# Antibody Fv variants against a RuvB C-terminal domain-containing protein

The target is the Holliday junction DNA helicase RuvB C-terminal domain-containing protein from Hyphomicrobiales.

Target sequence (residues cited without a prefix): MDLIRLDRRYLLLIAETFLGGPVGIETIAAALSEPRDAIEDIVEPYLLQQGFIQRTARGRILTEKAWSHLGLAAPASTSIQKRTQLY

Starting Fv (heavy chain H: and light chain L:, each numbered sequentially): VH: QVQLVQSGAEVKKPGSSVKVSCKASGYDFNSNDISWVRQAPGQGLEYLGIIILLYDAANYNEKFKGRVTITADKSTSTAYMELSSLRSEDTAVYYCARVPSIYSTDPDDDMVWGQGTMVTVSS VL: DVVMTQSPLSLPVTLGQPASISCRSSQSLSDDSYVADLYWFQQRPGQSPRRLIYKISNRSSGVPDRFSGSGSGTDFTLKISRVEAEDVGVYYCMQEYDQFFTFGQGTKLEIK

The two are predicted to dock like this:
Amino acid sequence: MDLIRLDRRYLLLIAETFLGGPVGIETIAAALSEPRDAIEDIVEPYLLQQGFIQRTARGRILTEKAWSHLGLAAPASTSIQKRTQLY
Amino acid sequence: QVQLVQSGAEVKKPGSSVKVSCKASGYDFNSNDISWVRQAPGQGLEYLGIIILLYDAANYNEKFKGRVTITADKSTSTAYMELSSLRSEDTAVYYCARVPSIYSTDPDDDMVWGQGTMVTVSS
Amino acid sequence: DVVMTQSPLSLPVTLGQPASISCRSSQSLSDDSYVADLYWFQQRPGQSPRRLIYKISNRSSGVPDRFSGSGSGTDFTLKISRVEAEDVGVYYCMQEYDQFFTFGQGTKLEIK
């Protein structure tokens, strides 16, 4: 089990459990069993800089770049995505 | 057409709990979020928390963490807010509200509020 | 924690005159890494709140065009170009950030 790549665990969590977001930082931190400060101050600055995530009023979302990086397809259903549709 | 109907008024003693229900109709309950807000008599609006129905997760205002629990029953399209260890300061009207996506540009995709539930905490 | 500060808290207005309500956030949300939403709500006497404005300046459906929202950074304004009797009530700004809603204290609009 590879537990040393927290940034990859972060991205996979949002992709697979939260359908790409949006998801709030408290929910992410709880799901990763990591302090909120560690996520916000250490993990997220790199992921934002690389363009893998965006922060929104309703939480974090994955970008197309993140889905491609993970080798995963974004959820296909447009009806599921309409409520959380992003620009 | 979207409608949120809340349970009736309650009178409670300090130290007890209250559970307010919010039954939704006229939209896809499982694909929308429900926020809870209260208003003490003569005071402004105060946020309690939100439940994201899509993945059944709740976030709370830290002021109320440990005392507030927000849940939902998807089979009855009903959200619930439970507040424990009640104090006289918790006397308020409690509202539920359907929260549209922050990315919606549709002016018809509105934030619809329930009628409110008066909770009175007195000894 | 974000604090939303409204002014004035009490706003007596003559019918047909303009009204302006200010809302200030303790935290700027114009950072290029963050997106926030700013709302205005109207609460008529004895009623639940109603959304007037979302995303700073967009009117909800059915809101008269005499209502307008503007602002950026920490400073936001709701304007009513010509106050009508039906506009009596309390107006709240609200900021949504990271699934948290923060309301201003409210502004009570009354007809003099």
């Amino acid at each position: 089990m590879d537990l040393i790549r927290l940034d990859r665990r972060y991205l996979l969590l949002i992709a697979e459990t939260f359908l790409g977001g949006p998801v709030g930082i408290e929910t992410i931190a709880a799901a990763l069993s990591e302090p909120r400060d560690a996520i916000e101050d250490i993990v997220e600055p790199y992921l934002l800089q690389q363009g893998f995530i965006q922060r929104t009023a309703r939480g974090r979302i994955l970008t197309e770049k993140a889905w491609s990086h993970l080798g995963l397809a974004a959820p296909a259903s447009t009806s599921i995505q309409k409520r959380t549709q992003l620009y | 057409q979207v409608q949120l109907v809340q349970s009736g008024a309650e009178v409670k003693k300090p130290g007890s709990s209250v559970k307010v229900s919010c039954k939704a109709s006229g939209y896809d309950f499982n694909s929308n979020d429900i926020s809870w807000v209260r208003q003490a008599p003569g005071q402004g609006l105060e946020y309690l928390g939100i439940i994201i129905l899509l993945y059944d997760a709740a976030n709370y205002n830290e002021k109320f963490k440990g005392r507030v629990t927000i849940t939902a029953d998807k089979s009855t399209s009903t959200a619930y807010m439970e507040l424990s260890s009640l104090r006289s300061e918790d006397t308020a009207v409690y509202y539920c509200a359907r929260v549209p996506s922050i990315y919606s540009t549709d002016p018809d995709d509105d934030m619809v509020w329930g009628q409110g539930t008066m909770v009175t905490v007195s000894s | 924690d974000v604090v939303m500060t409204q002014s004035p808290l009490s706003l007596p207005v003559t019918l047909g005159q303009p009204a302006s309500i200010s809302c200030r956030s303790s935290q700027s949300l114009s950072d290029d890494s963050y997106v926030a939403d700013l709302y205005w709500f109207q609460q008529r006497p004895g009623q639940s709140p109603r959304r007037l404005i979302y995303k700073i300046s967009n009117r909800s459906s059915g809101v008269p065009d005499r209502f307008s929202g503007s602002g950026s950074g920490t400073d936001f304004t709701l304007k009513i170009s010509r106050v009508e009797a039906e506009d009596v009530g309390v107006y709240y700004c609200m900021q949504e950030y990271d699934q948290f809603f923060t309301f201003g204290q409210g502004t009570k609009l009354e007809i003099k």

All structures and outcomes below come from computational prediction of the interface, and none has been checked by experiment.

## CDR-H1 and CDR-L1

The first variant, H:p.Asn32Trp, replaces a CDR-H1 asparagine that only grazes target Arg83. Against the target, the edit makes for an essentially unchanged binder in the prediction, so the starting design remains the running best. The tryptophan finds no lasting contact, which suggests that its extra surface goes unused.

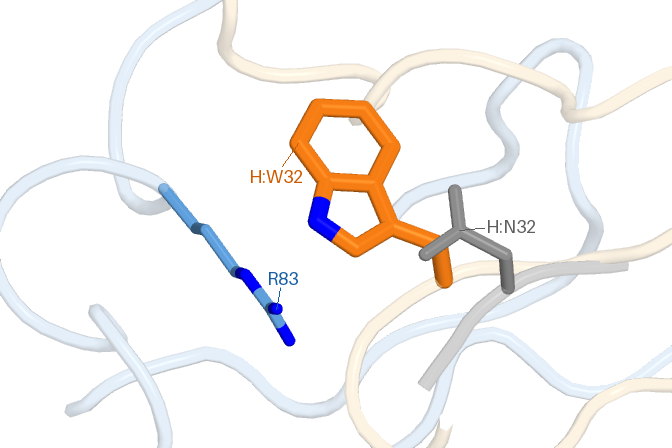
H:p.Asn32Trp near target Arg83, with the old side chain in gray, the new one in orange and the target in blue. Each close-up shows one of several predicted models, with close polar atoms joined by dashes; the text counts only contacts that most of the models share.

In CDR-L1, L:p.Asp37Tyr replaces an aspartate in marginal contact with Ala57. Computed scoring places it below the running best. The complex cannot be modelled reliably, so crowding by the large ring is only a possible cause.

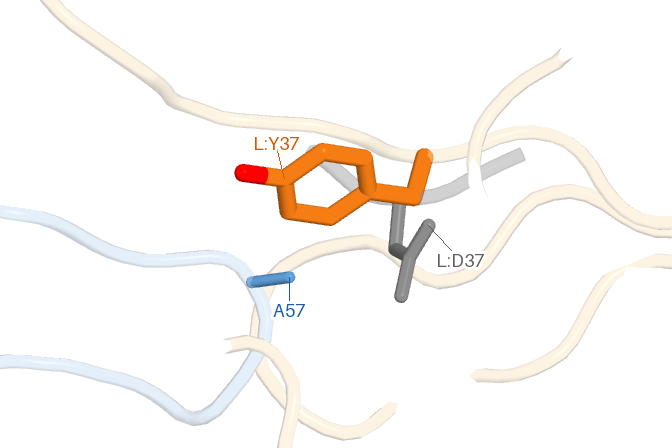
L:p.Asp37Tyr beside target Ala57.

## CDR-L3 and accompanying heavy-chain positions

L:p.Asp98Ile removes a CDR-L3 aspartate that forms a salt bridge with Arg60, rests against Ile25 and shares a backbone hydrogen bond with Ala57, although it lies near the like-charged Glu40. What the edit produces is weaker predicted binding. The new arrangement is uncertain, but losing the Arg60 pairing probably outweighs any relief from Glu40.

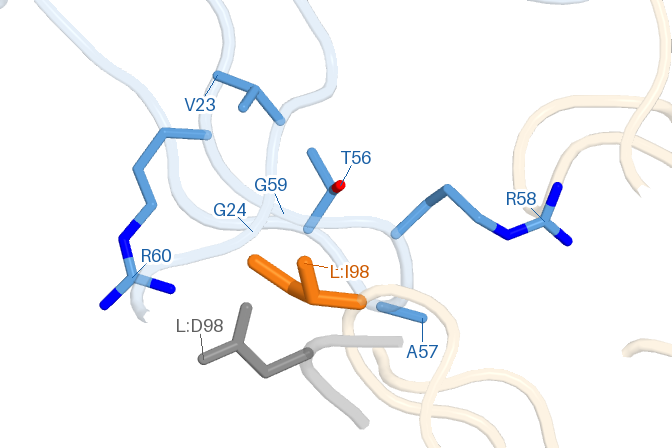
L:p.Asp98Ile overlaid on the earlier pose, with target Val23, Gly24 and Thr56 to Arg60.

The next variant changes the same aspartate by L:p.Asp98Tyr and adds H:p.Ile102Val, shortening a CDR-H3 side chain that lies against Thr56 and Arg58. According to the prediction, the pair makes the binder worse at holding the target. No dependable structure results. The lost charge is again a plausible cause, though reduced packing by valine could contribute.

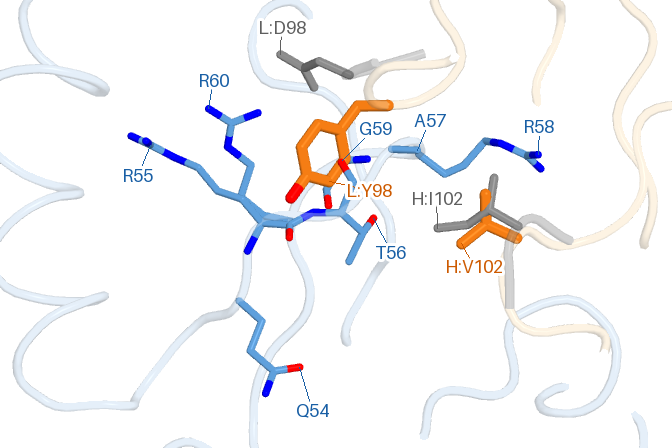
L:p.Asp98Tyr and H:p.Ile102Val overlaid on the earlier pose, with target Gln54 to Arg60.

H:p.Asn59Ser shortens a CDR-H2 residue hydrogen-bonded to Thr27, while L:p.Tyr97Phe takes the hydroxyl from a CDR-L3 ring that brushes Ala57. Together they make for a better predicted binder, which becomes the running best. The Fv shifts on the target: H:Ser59 holds no steady contact, L:Phe97 still only brushes Ala57, and L:Asp98 loses its packing against Ile25. These contacts do not explain the gain, and neither edit can be credited alone.

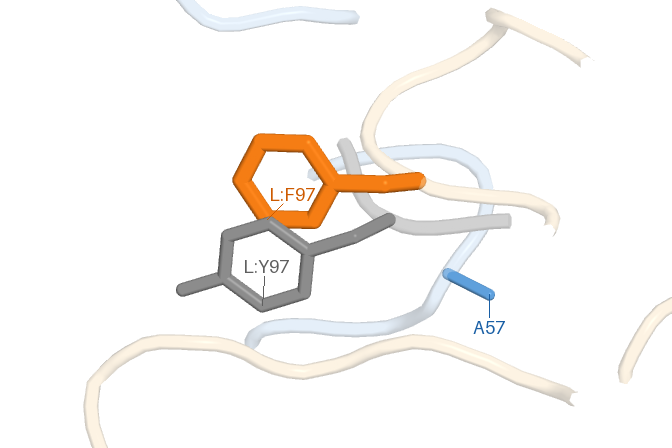
L:p.Tyr97Phe beside target Ala57.

## CDR-H3 and the surroundings of target Ala57 and Arg58

H:p.Tyr103Lys replaces a CDR-H3 ring now resting on Ile80, and L:p.Phe97Ser removes the ring beside Ala57. Computed scoring places this variant far below the running best. Its placement is unresolved, but trading aromatic rings for a charged and a small polar side chain may cost hydrophobic packing or loop support.

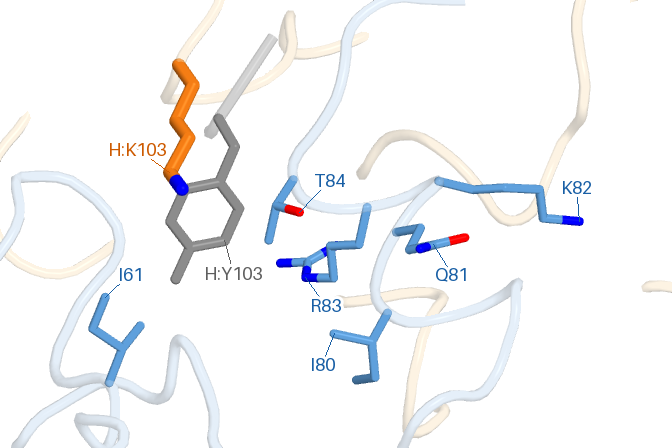
H:p.Tyr103Lys with target Ile61 and Ile80 to Thr84.

H:p.Ser101Tyr enlarges a CDR-H3 serine that just reaches Arg58. The edit produces weaker predicted binding. The tyrosine lies against Ile80 and Arg83 in a shifted pose, where H:Ile102 gains contact with Ala57 and H:Tyr103 hydrogen-bonds to Gln54. Despite these additions, making room for the ring may force a poorer overall fit.

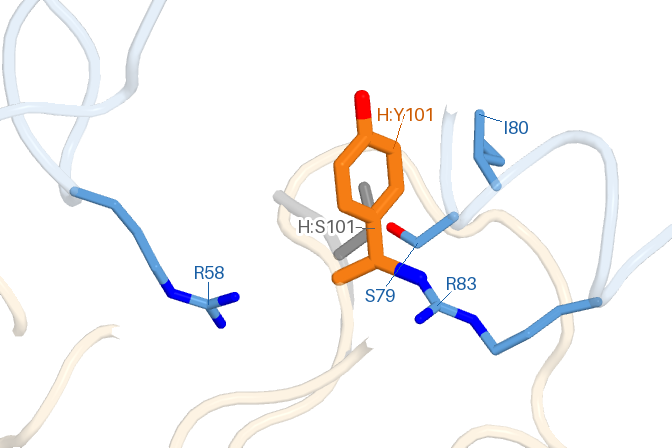
H:p.Ser101Tyr with target Arg58, Ser79, Ile80 and Arg83.

L:p.Glu96Leu and L:p.Gln99Glu both alter CDR-L3. L:Glu96 touches Ala57 and forms a salt bridge with Arg58, while L:Gln99 lies against Arg58 and hydrogen-bonds to the backbone of both target residues. According to the prediction, the edits make the binder much worse at holding the target. No reliable pose emerges. Leucine cannot pair with arginine, and a glutamate side chain cannot donate a hydrogen bond as glutamine does, so either edit could loosen the hold on this loop.

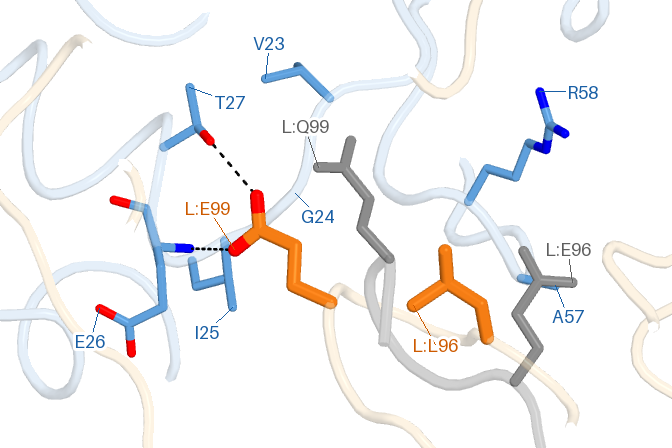
L:p.Glu96Leu and L:p.Gln99Glu with target Val23 to Thr27, Ala57 and Arg58.

H:p.Ile52Gln changes a CDR-H2 residue that skims Arg58. It comes with L:p.Asp37Ile, at a residue now packed against Ala57, and L:p.Asp98Met, at the partner of Arg60 and the Ala57 backbone. Against the target, the three make for a much worse predicted binder. The geometry is unclear and the causes cannot be separated, although the result agrees with the other variants lacking L:Asp98.

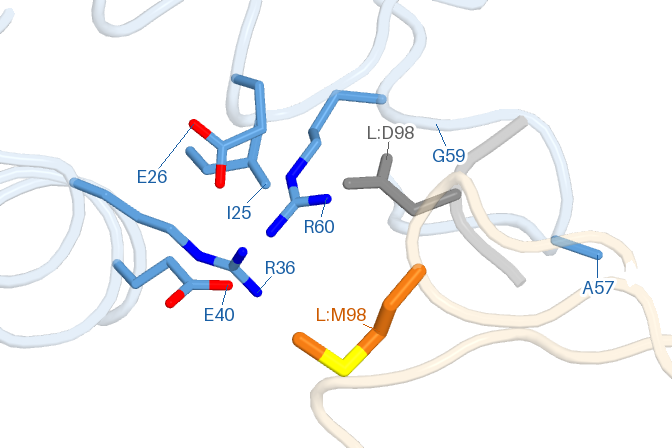
L:p.Asp98Met overlaid on the earlier pose, with target residues including Ile25, Glu40, Ala57 and Arg60.

H:p.Tyr103Phe removes the hydroxyl from the ring on Ile80, and L:p.Gln99Asn shortens the glutamine bonded to Ala57 and Arg58. Computed scoring puts the pair far below the running best. The Fv cannot be placed with confidence. Although both edits are conservative, the shorter amide may no longer reach the Arg58 backbone, and the missing hydroxyl may also matter.

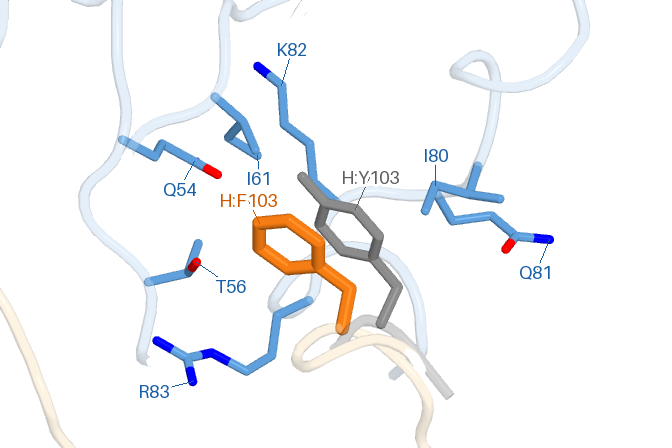
H:p.Tyr103Phe overlaid on the earlier pose, with target Gln54, Thr56, Ile61 and Ile80 to Arg83.

H:p.Ser101Leu and H:p.Ile102Gln replace the serine bordering Arg58 and the isoleucine resting on Thr56. What they produce is weaker modelled binding. H:Leu101 meets Gln85, H:Gln102 hydrogen-bonds to Thr56 and the Arg58 backbone, and both H:Gln102 and L:Glu96 pack against Arg58. However, the running best's salt bridge between H:Asp33 and Arg58 disappears, and the new contacts may not repay that loss.

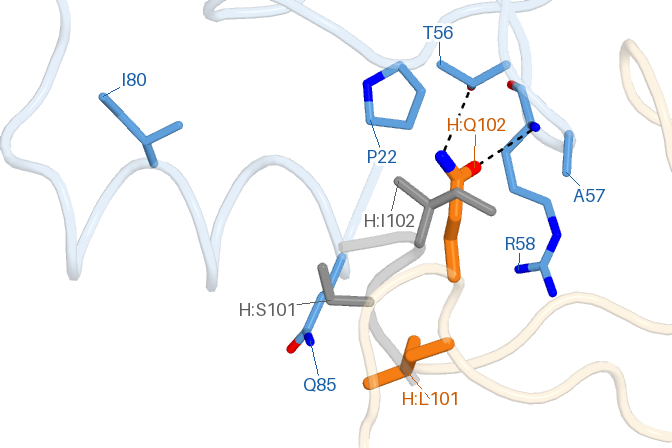
H:p.Ser101Leu and H:p.Ile102Gln with target Pro22, Thr56 to Arg58, Ile80 and Gln85.

## CDR-H2, CDR-L1 and the CDR3 loops

In CDR-H2, H:p.Leu54Asn changes a leucine with no stable contact, and H:p.Tyr55Met replaces a ring lying against Phe18. According to the prediction, they leave the binder much worse at holding the target. There is no trustworthy structure, but flexible methionine, which lacks a side-chain hydrogen-bond donor, may suit this site poorly. The leucine edit could share the blame.

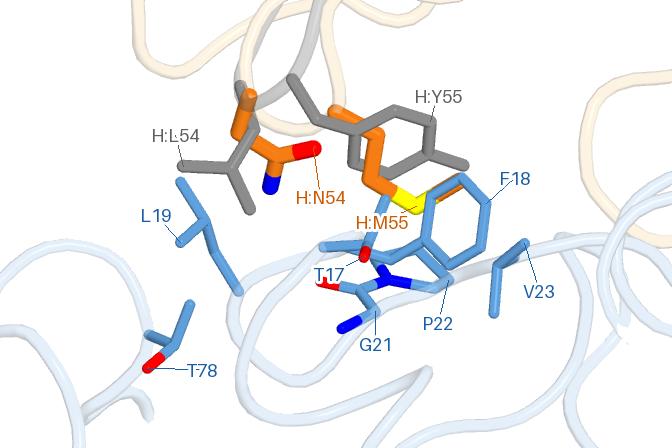
H:p.Leu54Asn and H:p.Tyr55Met overlaid on the earlier pose, with target residues including Phe18, Leu19 and Pro22.

L:p.Val35Gln replaces a CDR-L1 valine touching Thr56, and L:p.Gln99Lys replaces the glutamine that holds Ala57 and Arg58. The combination makes for a much worse binder in the prediction. Its contacts are unresolved, but lysine would bring a positive charge close to Arg58 while removing the amide.

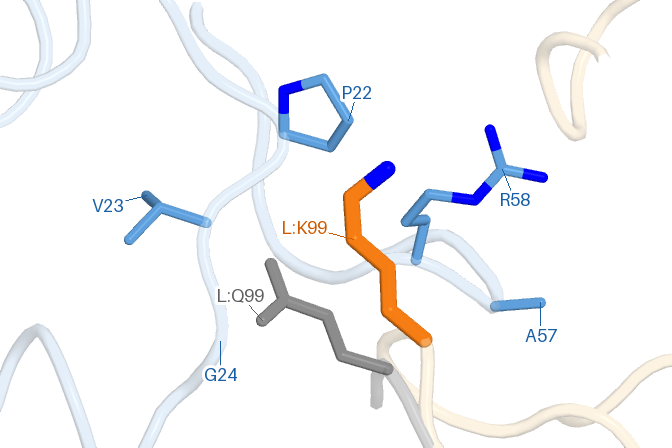
L:p.Gln99Lys overlaid on the earlier pose, with target Pro22 to Gly24, Ala57 and Arg58.

The next variant combines H:p.Val99Ile, at a CDR-H3 residue grazing Arg58, with H:p.Tyr103Phe and L:p.Val35Ile, at residues resting on Ile80 and Thr56 respectively. Computed scoring places it below the running best. In a shifted pose, H:Ile99 still grazes Arg58, H:Phe103 moves to Thr78 and Arg83, and L:Ile35 covers Arg55 and Thr56. L:Lys55 reaches Tyr87 and L:Gln99 bonds to the Pro22 backbone. The salt bridge from H:Asp33 to Arg58 is again lost, which may outweigh these gains.

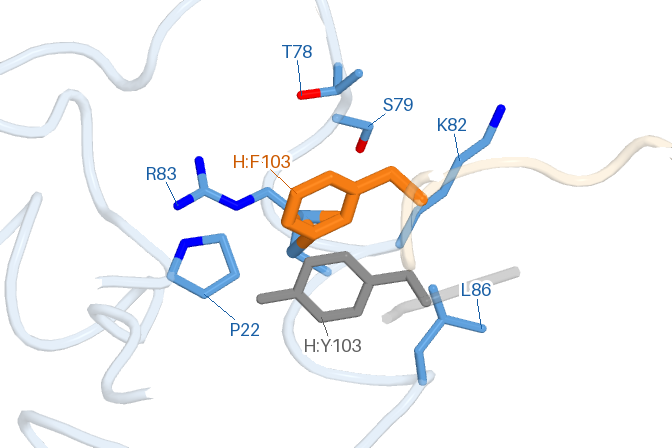
H:p.Tyr103Phe with the earlier binder overlaid on the new pose, near target residues including Thr78, Arg83 and Leu86.

H:p.Tyr55Arg changes only the ring against Phe18. The edit produces much weaker predicted binding. No pose is secure, but a long, charged side chain plausibly fits badly beside this nonpolar residue.

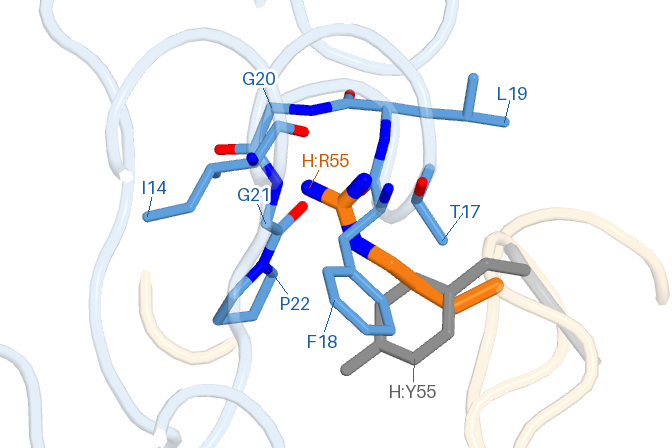
H:p.Tyr55Arg overlaid on the earlier pose, with target Ile14 and Thr17 to Pro22.

H:p.Asp109Met in CDR-H3 and L:p.Phe100Lys in CDR-L3 change residues without steady target contacts, while L:p.Phe97Tyr restores the starting tyrosine at the edge of Ala57. According to the prediction, these edits make the binder better at holding the target, and all three pass into the running best. L:Lys100 forms a salt bridge with Glu26, L:Tyr97 packs against Arg55 and Thr56, and L:Asp98 regains Ile25. H:Met109 makes no lasting contact. The new pairing and packing appear to outweigh the like charges of L:Lys100 near Arg36 and H:Glu62 near Glu26, though no edit's share is isolated.

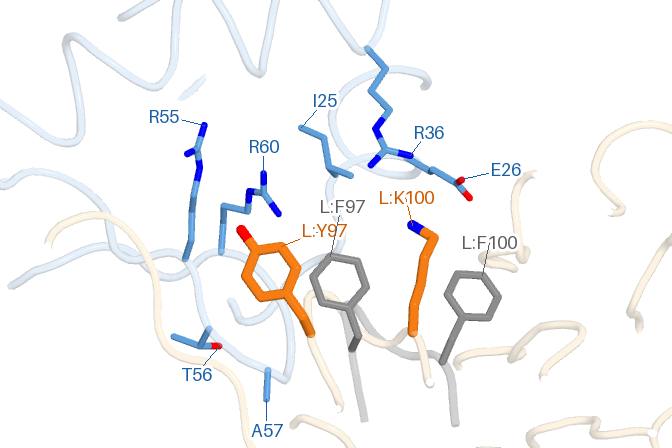
L:p.Phe97Tyr and L:p.Phe100Lys with target residues including Glu26, Arg36, Arg55 and Thr56.

## The heavy chain opposite target Phe18 and Arg58

H:p.Tyr55Asn replaces the tyrosine that lies against Phe18 and now also hydrogen-bonds to the Pro22 backbone. Against the target, it makes for a much better predicted binder and becomes the running best. Asparagine keeps the Phe18 contact and hydrogen-bonds to the backbones of both Phe18 and Pro22. Nearby, H:Ile52 gains packing against Pro22 and Arg58, and H:Ala57 against Phe18. In exchange, L:Tyr34 leaves Arg55, and L:Val35 loses its backbone bonds to Arg55 and Ala57. A compact, neutral amide probably lets CDR-H2 settle closer while satisfying the target backbone, a combination that tyrosine, methionine and arginine do not offer.

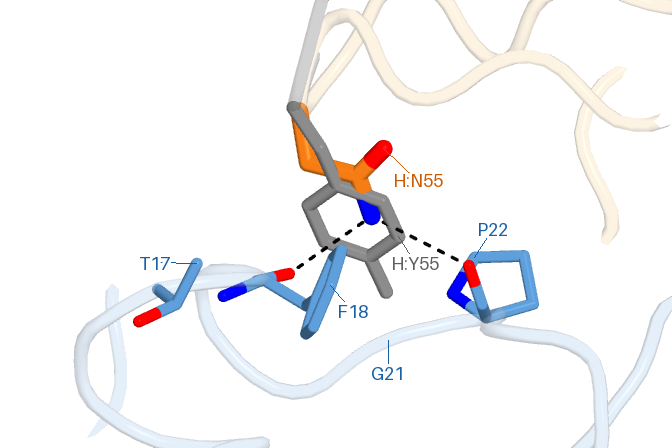
H:p.Tyr55Asn with the earlier binder overlaid on the new pose, near target Thr17, Phe18, Gly21 and Pro22.

H:p.Asp33Trp replaces the CDR-H1 aspartate that forms a salt bridge with Arg58. Computed scoring places it far below the running best. The complex is poorly defined, but the likely cause is the loss of that charge pair, perhaps compounded by tryptophan's bulk.

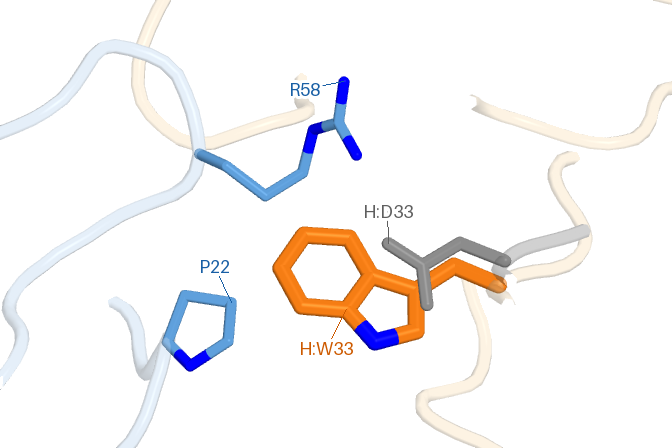
H:p.Asp33Trp overlaid on the earlier pose, with target Pro22 and Arg58.

## The whole interface

The overall best design differs from the start by H:p.Tyr55Asn, H:p.Asn59Ser, H:p.Asp109Met and L:p.Phe100Lys. It is predicted to bind far better than the start, and its interface is modelled with confidence.

Final sequence: VH: QVQLVQSGAEVKKPGSSVKVSCKASGYDFNSNDISWVRQAPGQGLEYLGIIILLNDAASYNEKFKGRVTITADKSTSTAYMELSSLRSEDTAVYYCARVPSIYSTDPDMDMVWGQGTMVTVSS VL: DVVMTQSPLSLPVTLGQPASISCRSSQSLSDDSYVADLYWFQQRPGQSPRRLIYKISNRSSGVPDRFSGSGSGTDFTLKISRVEAEDVGVYYCMQEYDQKFTFGQGTKLEIK

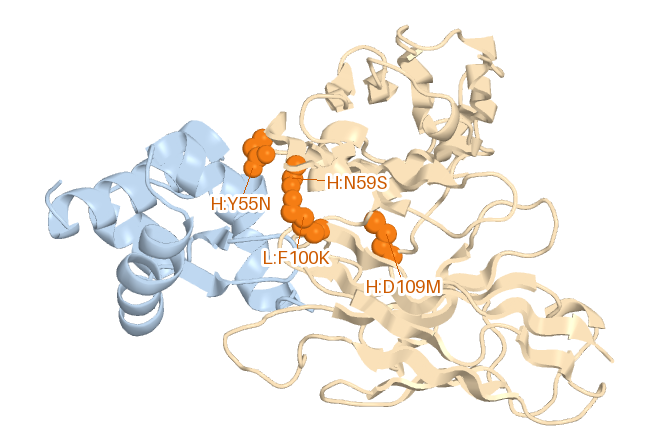
The final complex, with the target in pale blue, the binder in pale orange and side chains that differ from the start as orange spheres.

The predictions favor a binder that surrounds the target's Ala57 and Arg58 loop with matching charges and hydrogen bonds. Acidic H:Asp33 and L:Glu96 pair with Arg58, L:Asp98 pairs with Arg60, and L:Gln99, a long neutral amide, bonds to the loop's backbone. Opposite Glu26, a lysine at L:100 supplies a further salt bridge, although it is tested only alongside other edits.

The clearest single preference is for a small neutral amide at H:55, facing the backbone of Phe18 and Pro22. Hydrophobic H:Ile52 and H:Ile102 pack against Pro22 and Arg58. H:Tyr103 bonds to the backbone of Gly20 and Gly21 while resting on Thr78 and Gln81, and every variant that replaces it fares worse, though never as a lone edit.

The predictions disfavor removing the acidic partners of Arg58 and Arg60, and combinations that alter the length or charge of L:Gln99. They also disfavor arginine at H:55 and bulky residues at L:37 or H:101. Added contacts are not expected to help when they come at the cost of the salt bridge between H:Asp33 and Arg58.